Client: My target is an SH3 domain-containing protein from Spirosoma, possibly just one domain of it: MTDINLHDAEITGIEHDEASQELILKATHPSGEKYQIVFLTVEWWELCSFGVQNVLFSIAPFDKHSLTKGIIVDQDIPDQYAKMVSEGDYVFFIIKASIGLEGWVLAAEMRIDPV

My starting binder is this nanobody: EVQLVESGGGLVQAGDSLRLSCTASGRTYSVFGMAWFRQAPGKEREFVSVIESYSGRTDYADSVRGRFSISADSAKNTVYLQMNSLKPEDTAVYYCAVNLVFSVDLSYRAGEYDHWGQGTQVTVSS

Modelled complex:
């Protein structure tokens, strides 16, 4: 499974909609077009380094077909969340930064919406 | 938004091969999966094949497994359906569709697809 390459998107906001169980990253494409990265049925996340400038390198998804013991160790994935991925329909999304915002999101799905 | 253009349909004889193409344009960075569906006269639209954009995972309807092959050229935003050993029962309008949701499971139902092409007619004579 390859990383989701979002062409150096700039992240300008983070929103959690608890009623809908969504975590939303407000994004701008290098062309200036605005969009949202939406994580659906979000269970947990750990995000850090959100600052004045946040530029994505990629998003790396790990699901039951791709999560390995080596990845769990390398990414320091908590055992309870690794189990949710291996036994269920959750995906562990690693947010890889060029600048700023990085971390991970545990959610069932990811969608990219226009604004 | 995403726009889809199918091509490659036509009239062929049983046993022939045909290759369909579907090219996506517009907001293609939001596309996580592409599929082919088909609809014969008087029947409901049915699943044919799917490819998930980032994992490369594929699956096929039982009626076409071993005869049809789905592949993608991400540089061209294009998905192909290679149809070999065609039978008269393969006669249908073939539709390309895109899924804007990344998830664990492949999507087999038409209702899970957000954008559709206009369709291309495939007719297989005996």
């Amino acid at each position: 499974m390859t990383d989701i390459n979002l062409h150096d998107a700039e992240i300008t906001g983070i929103e959690h909609d608890e009623a809908s169980q969504e975590l939303i990253l407000k994004a701008t494409h290098p062309s200036g077009e605005k969009y949202q990265i939406v994580f659906l049925t979000v269970e947990w996340w750990e995000l850090c380094s959100f600052g004045v400038q946040n530029v994505l390198f990629s998003i790396a998804p790990f699901d039951k077909h791709s999560l390995t013991k080596g990845i769990i160790v390398d990414q320091d994935i908590p055992d309870q969340y690794a189990k949710m991925v291996s036994e269920g329909d959750y995906v562990f999304f690693i947010i890889k930064a060029s600048i700023g915002l990085e971390g991970w999101v545990l959610a069932a799905e990811m969608r990219i919406d226009p604004v | 938004e995403v726009q889809l253009v199918e091509s490659g349909g036509g009239l062929v004889q049983a046993g022939d091969s045909l290759r369909l193409s579907c090219t996506a344009s517009g907001r293609t960075y939001s596309v996580f999966g592409m599929a082919w569906f088909r609809q014969a006269p008087g029947k409901e639209r049915e699943f044919v094949s799917v490819i998930e954009s980032y994992s490369g995972r594929t699956d096929y309807a039982d009626s076409v497994r071993g005869r049809f092959s789905i592949s993608a050229d991400s540089a061209k935003n294009t998905v192909y359906l290679q149809m070999n050993s065609l039978k008269p029962e393969d006669t249908a309008v073939y539709y390309c569709a895109v899924n804007l949701v990344f998830s664990v499971d492949l999507s087999y139902r038409a209702g899970e697809y957000d954008h559709w092409g206009q369709g291309t007619q495939v007719t297989v004579s005996s």

Where do they meet?

Consultant: The binder's three CDR loops cover the target's N-terminus, strand residues including Val91, Phe93 and Glu109 through Pro114, and charged loop residues Asp63, Lys64 and Asp89. All structures and binding outcomes here are computed, not measured. Numbering is sequential along each chain, rather than by an antibody scheme.

Client: Binder Arg27 salt-bridges target Glu33, Phe102 sits against target Val91, Phe93 and Met110, and Val104 touches target Lys64 and Asp89. If we introduce Arg27Ser, Phe102Ile and Val104His, should we expect improvement?

Consultant: No, expect a large decline, leaving the start as the running best. No reliable pose emerges. Losing a salt bridge and an aromatic anchor together may be responsible.

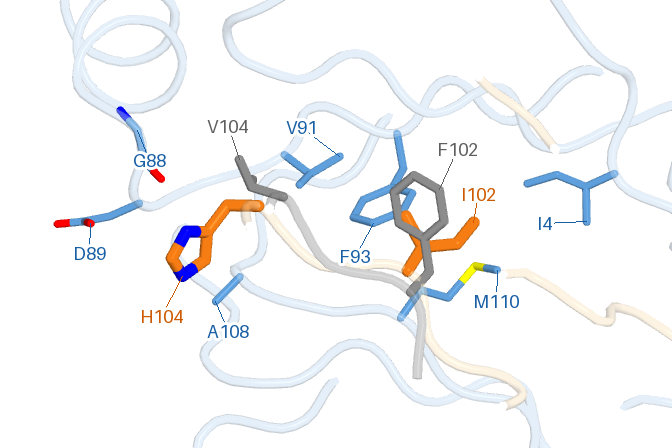
Phe102Ile and Val104His near target Asp89 and Phe93, with old side chains gray, new ones orange and target residues blue. Each close-up shows one of several predicted models, with close polar atoms joined by dashes; some don't hold up in repeat predictions, and the text doesn't count them.

Client: I'm thinking about Phe102Tyr and Val104Pro at those same CDR3 sites, plus Ser53Thr in CDR2, where serine makes no lasting contact. Worth it?

Consultant: Probably, yes. A gain is predicted, and this becomes the running best. Tyr102 keeps most of the packing and a backbone hydrogen bond with target Met110, while adding a hydrogen bond to target Asp63. Pro104 rests against target Asp63 and Val91, its backbone bonding to target His65. Thr53 stays unengaged. The added hydroxyl and a stiffer loop may both help.

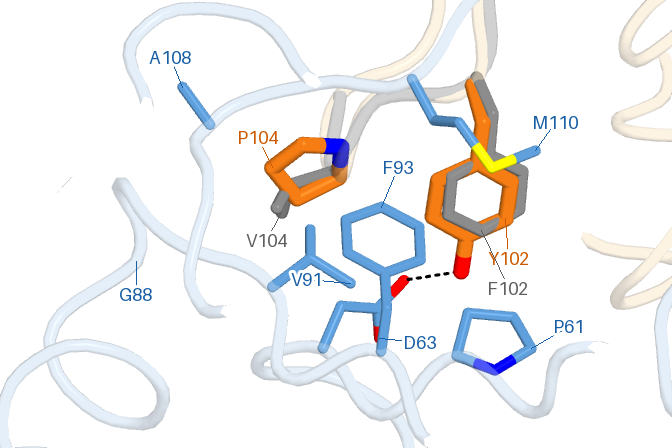
Phe102Tyr and Val104Pro beside target Asp63, Val91 and Phe93.

Client: Binder Arg27 touches target Glu33 and Pro114, Tyr29 hydrogen-bonds to that glutamate, and Arg57 to target His65. Is Arg27Lys with Tyr29Phe and Arg57Gly better, worse or the same as the running best?

Consultant: Far worse, by prediction. Lys27 keeps the salt bridge but leaves target Pro114, Phe29 packs without the hydrogen bond, and Gly57 loses contact. Those losses apparently outweigh new hydrogen bonds from binder Thr28 and Leu100.

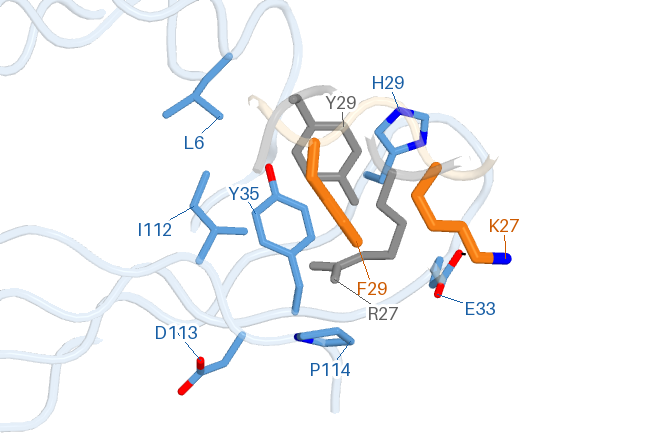
Tyr29Phe and Arg27Lys near target Glu33, Tyr35 and Pro114.

Client: Binder Tyr29 also lies against target His29, Tyr35 and Ile112, while Leu100 grazes target Met110 through Ile112. Should we expect improvement from Tyr29Gly and Leu100Val, with Arg57Asn at the target His65 contact?

Consultant: No, expect a steep decline. Gly29 only brushes target Ile112, Asn57 disengages, and Val100 remains peripheral. Binder Pro104 also loses its hydrogen bond. Stripping the ring from CDR1 probably contributes.

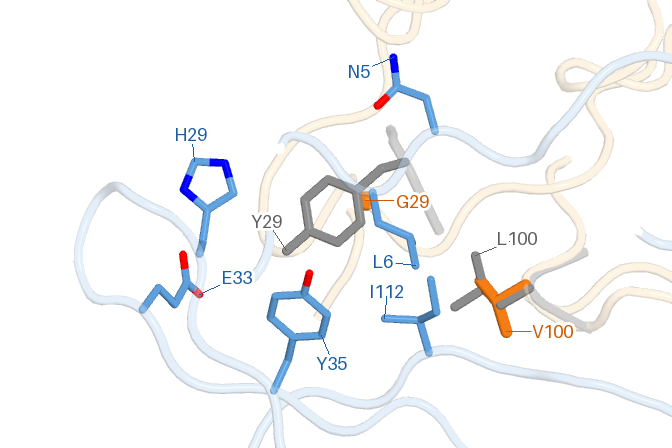
Tyr29Gly and Leu100Val near target His29, Tyr35 and Ile112.

Client: Binder Tyr54 touches target Met1 and Asp3, Leu100 is peripheral, and Asp105 salt-bridges target Lys64. Are Tyr54Trp, Leu100Trp and Asp105Trp worth it?

Consultant: Not for binding; no meaningful change is expected, so the running best stands. Trp54 touches target Met1, Trp100 engages target Ile112, and Trp105 meets target Lys64 and Asp89. However, the salt bridges from binder positions 27 and 105 disappear, so gains and losses may cancel.

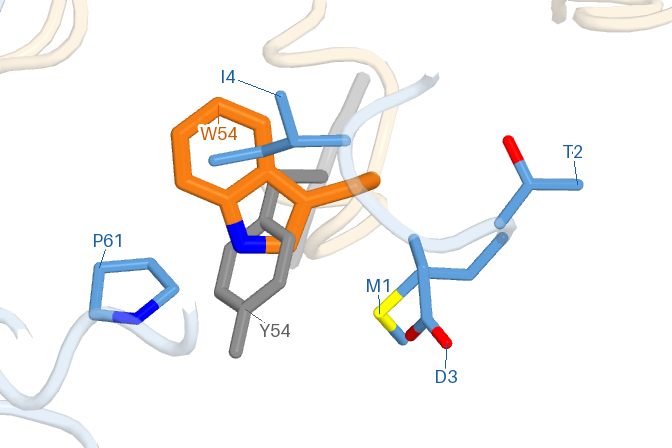
Tyr54Trp beside target Met1 through Ile4.

Client: Binder Ser103 hydrogen-bonds to target Glu109, and Tyr54 lies on the target's N-terminus. Is Tyr54Asn with Ser103Arg better, worse or the same?

Consultant: Worse, in the prediction. Asn54 bonds to the backbone of target Thr2, and Arg103 salt-bridges target Glu109. But binder Arg27, Ser30 and Arg57 each lose a contact, and Asp105 approaches the like-charged target Asp89. Attractive local changes may be costing fit elsewhere.

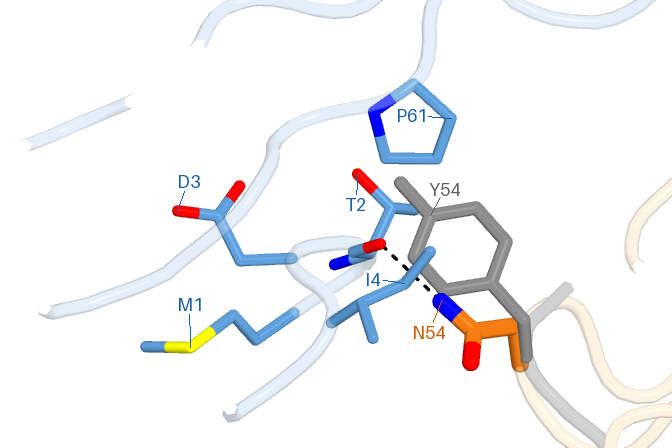
Tyr54Asn beside target Met1, Thr2 and Asp3.

Client: Binder Phe32 nestles against target Ile4, Met110 and Ile112, Val101 against target Glu109 and Arg111, and Asp105 pairs with target Lys64. Should Phe32Tyr, Val101Leu and Asp105Phe improve things?

Consultant: No, expect a large decline. Without a trustworthy pose, contacts cannot explain it, though a hydroxyl could be unwelcome in that hydrophobic patch.

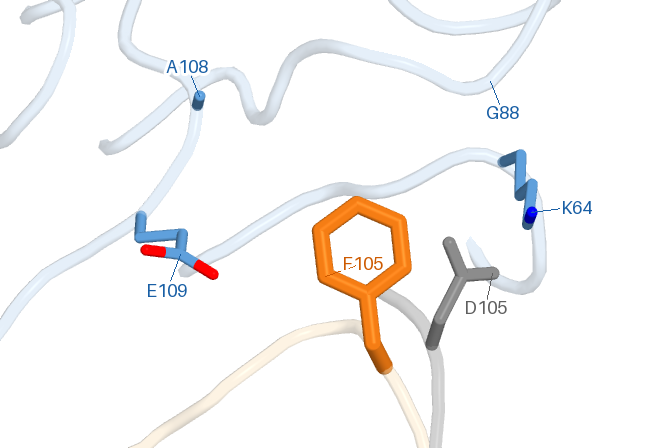
Asp105Phe laid onto the earlier pose, near target Lys64 and Glu109.

Client: What about Tyr54Asn with Asp105Arg, replacing the ring on target Met1 and Asp3 and the partner of target Lys64? Worth it?

Consultant: Probably not; binding is predicted to fall. Asn54 again bonds to target Thr2, and Arg105 salt-bridges target Asp89 and Glu109. The Lys64 pairing goes, however, along with contacts from binder Ser30, Arg57 and Tyr102, which may matter more.

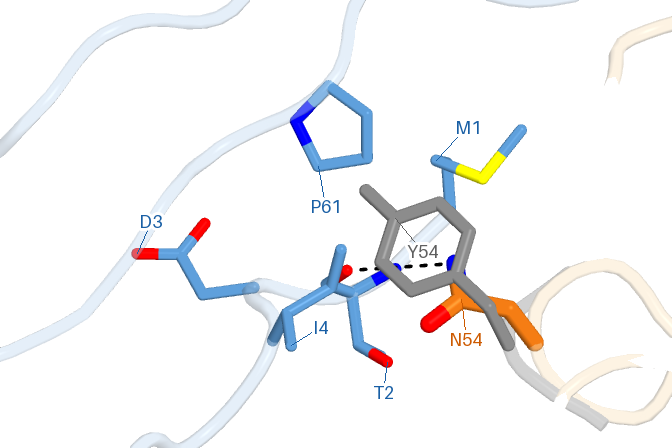
Tyr54Asn near target Thr2, Ile4 and Pro61.

Client: Binder Glu52 sits near target Asp63, Tyr54 on the target's N-terminus, and Leu100 lightly on target Met110 through Ile112. How does Glu52Arg with Tyr54Asn and Leu100Gln compare with the running best?

Consultant: Better, by prediction, and all three carry forward. Arg52 just reaches target Asp63, Asn54 bonds to target Thr2, and Gln100 stays peripheral. Binder Asp105 gains a hydrogen bond to target His65. Since Asn54 also appears in two losing steps, relieving repulsion between the two acids is a plausible explanation, though this step doesn't isolate it.

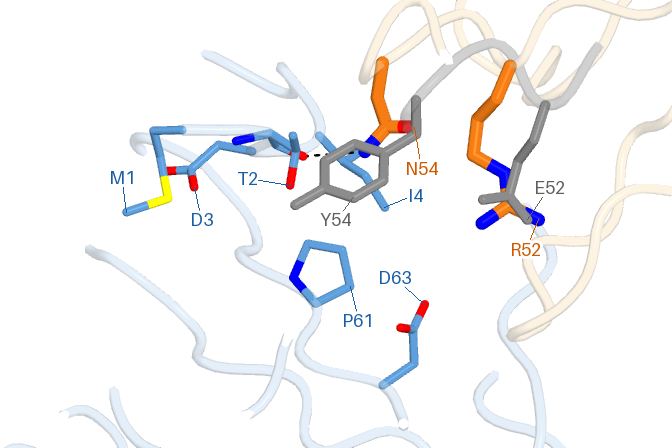
Tyr54Asn and Glu52Arg near target Thr2 and Asp63.

Client: Binder Asn54 now bonds to target Thr2 and Tyr102 to target Asp63, while Asn99 has no stable partner. Should we expect improvement from Asn54Ser, Asn99Gly and Tyr102Phe?

Consultant: No, expect a sharp decline, with no dependable pose. The starting design accommodates Phe102, so the missing hydroxyl may be only part of it. Glycine might also loosen CDR3.

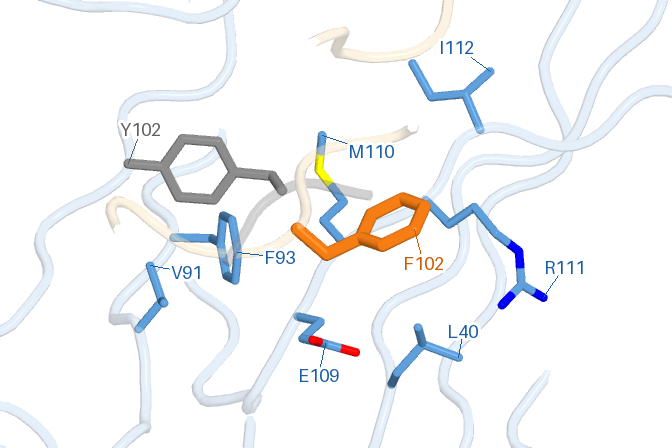
Tyr102Phe laid onto the earlier pose, near target Val91, Phe93 and Met110.

Client: Binder Phe32 covers target Ile4, Met110 and Ile112, while Arg52 and Ser55 skim target Asp63 and Thr2, respectively. Are Phe32Ile, Arg52Tyr and Ser55Leu worthwhile?

Consultant: Probably not; binding is predicted to fall greatly. Ile32 keeps only target Ile112, and Tyr52 finds no partner. Leu55 settles against target Thr2 and Pro61, but binder Asn54 loses its hydrogen bond. Isoleucine may be too small to span the patch that phenylalanine covers.

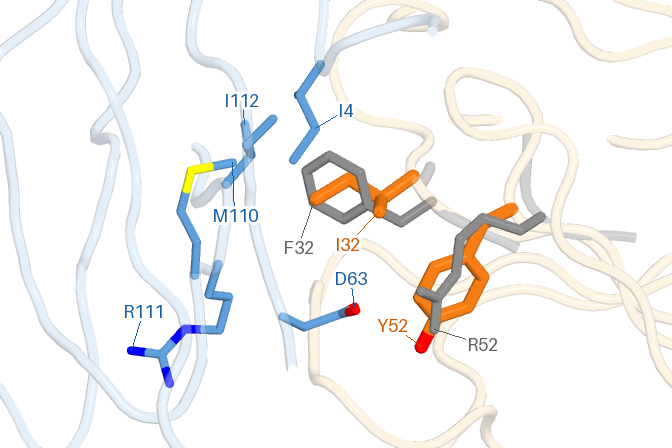
Phe32Ile and Arg52Tyr near target Ile4, Asp63 and Ile112.

Client: Binder Arg27 pairs with target Glu33, and Phe32 and Tyr102 cover hydrophobic target residues such as Ile4. Is Arg27Asn with Phe32Met and Tyr102Glu better, worse or the same?

Consultant: Far worse, as modelled, and the binder has no convincing placement. Glutamate probably suits neither the greasy surface nor nearby target Asp63, but three contact residues change at once.

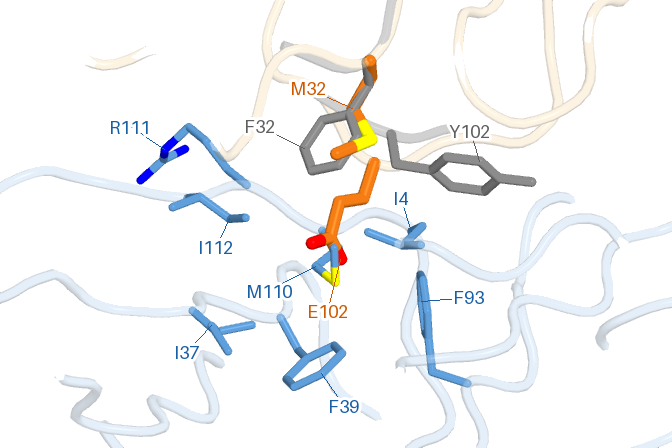
Tyr102Glu and Phe32Met laid onto the earlier pose, near target Ile4, Phe93 and Met110.

Client: Binder Pro104 rests on target Asp63, Asp89 and Val91. If we introduce Pro104Glu, plus Arg27Leu at the salt bridge to target Glu33, should the binder improve?

Consultant: No, expect a large decline. The pose is uncertain, but I would suspect both the lost charge pair and an acid placed between two target aspartates.

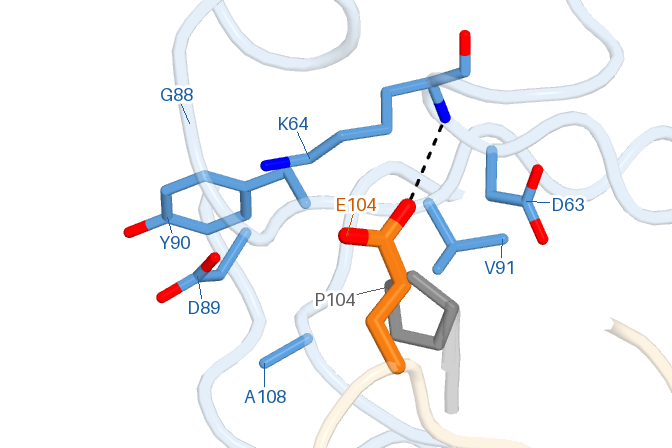
Pro104Glu near target Asp63, Lys64 and Asp89.

Client: Binder Ser103 touches target Glu109, and Tyr108, also in CDR3, makes no consistent contact. Are Ser103Arg and Tyr108Thr worth it?

Consultant: Probably, yes. A gain is predicted, making this the running best. Arg103 salt-bridges target Glu109, Pro104 adds packing against target Lys64, and Thr108 stays unengaged. The bridge plausibly helps, yet it also forms in an earlier losing step, so the surrounding substitutions, including Tyr108Thr, may matter.

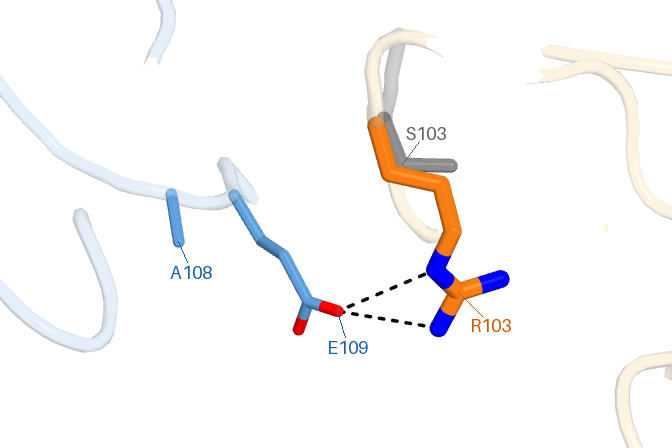
Ser103Arg beside target Ala108 and Glu109.

Client: Binder Ser30 touches target Ile112, Asn54 meets target Thr2 and Ile4, and Asp105 engages target Lys64 and His65. How does Ser30Val with Asn54Asp and Asp105Gln compare?

Consultant: Far worse, in the prediction. Val30 makes only glancing contacts, Asp54 sits near target Asp63, and Gln105 hydrogen-bonds to target Asp89 instead. Binder Tyr29 also loses its hold on target Glu33 and Tyr35. Renewed repulsion and the lost salt bridge are likely contributors.

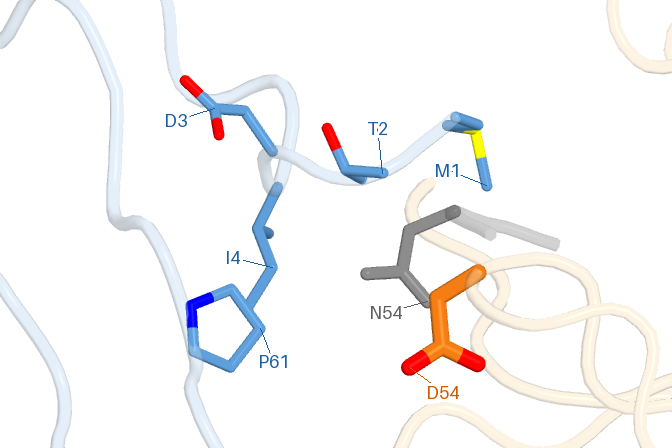
Asn54Asp near target Thr2, Asp3 and Ile4.

Client: Binder Tyr29 contacts target His29, Glu33, Tyr35 and Ile112, and Asn54 holds target Thr2 and Ile4. Should we expect improvement from Tyr29Thr and Asn54Gly?

Consultant: No, expect a decline. Thr29 merely grazes target Ile112, as Gly54 does target Met1. Both seem too small to replace the lost packing and hydrogen bonds.

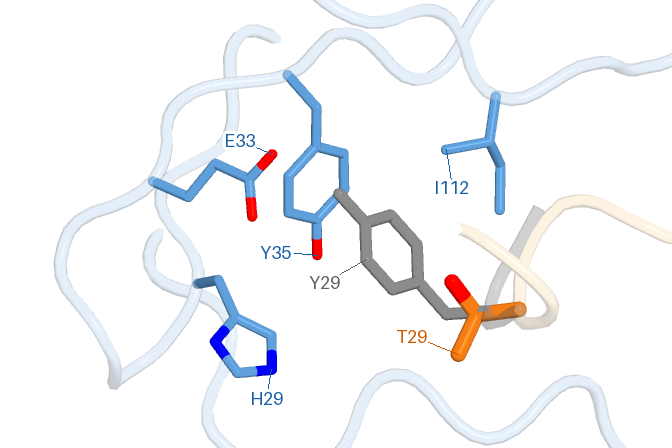
Tyr29Thr near target His29, Glu33 and Tyr35.

Client: Binder Ser55 brushes target Thr2, while Tyr102 covers target Pro61, Val91, Phe93 and Met110 and bonds to target Asp63. Are Ser55Asn and Tyr102His worth it?

Consultant: Probably not; binding is predicted to fall steeply. Asn55 stays marginal. His102 keeps the backbone bond but loses the hydrogen bond to target Asp63 and the packing on target Val91 and Met110. The smaller, more polar ring probably fills this site poorly.

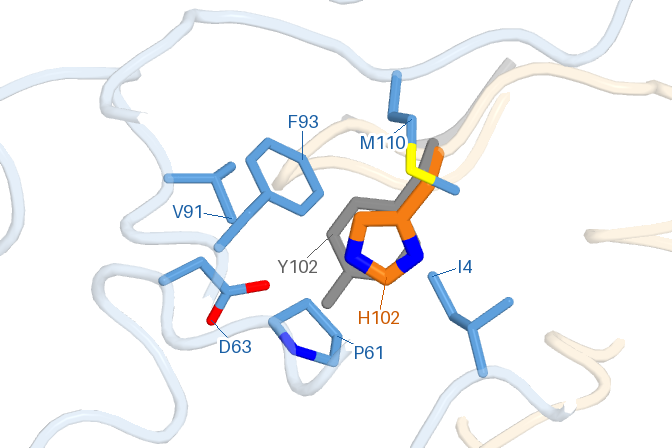
Tyr102His among target Asp63, Val91, Phe93 and Met110.

Client: Which design is best overall?

Consultant: The one carrying Glu52Arg, Ser53Thr, Tyr54Asn, Leu100Gln, Phe102Tyr, Ser103Arg, Val104Pro and Tyr108Thr. It is predicted to bind far better than the start, with a confidently modelled interface: EVQLVESGGGLVQAGDSLRLSCTASGRTYSVFGMAWFRQAPGKEREFVSVIRTNSGRTDYADSVRGRFSISADSAKNTVYLQMNSLKPEDTAVYYCAVNQVYRPDLSTRAGEYDHWGQGTQVTVSS

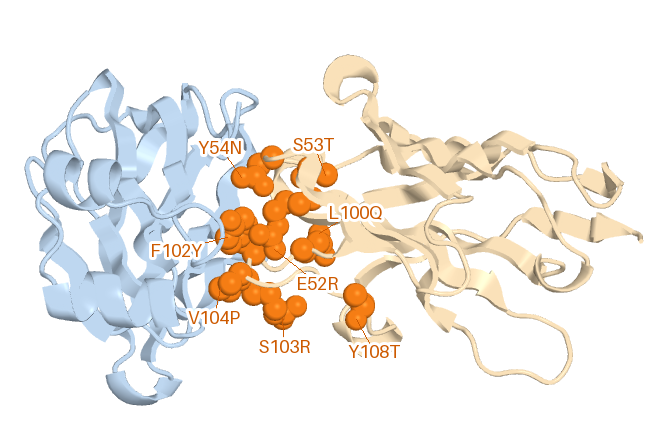
The final complex, with the target pale blue, the binder pale orange and side chains differing from the start as orange spheres.

Client: So what does this target want from a binder?

Consultant: The predictions favor aromatic anchors. Binder Tyr102 covers the patch around target Val91 and Phe93, bonding to target Asp63 and the Met110 backbone. Phe32 spans target Ile4, Met110 and Ile112, and Tyr29 combines ring packing with a hydrogen bond to target Glu33.

Around these, they favor matched charges: binder Arg27, Arg52, Arg103 and Asp105 pair with target Glu33, Asp63, Glu109 and Lys64, respectively. Binder Pro104 supplies compact packing, and Asn54 reaches the target's N-terminal backbone.

They disfavor shrinking the anchors, placing acids near target Asp63, and gaining contacts at the expense of established ones. Because every step combines substitutions, these preferences for individual positions remain inferences.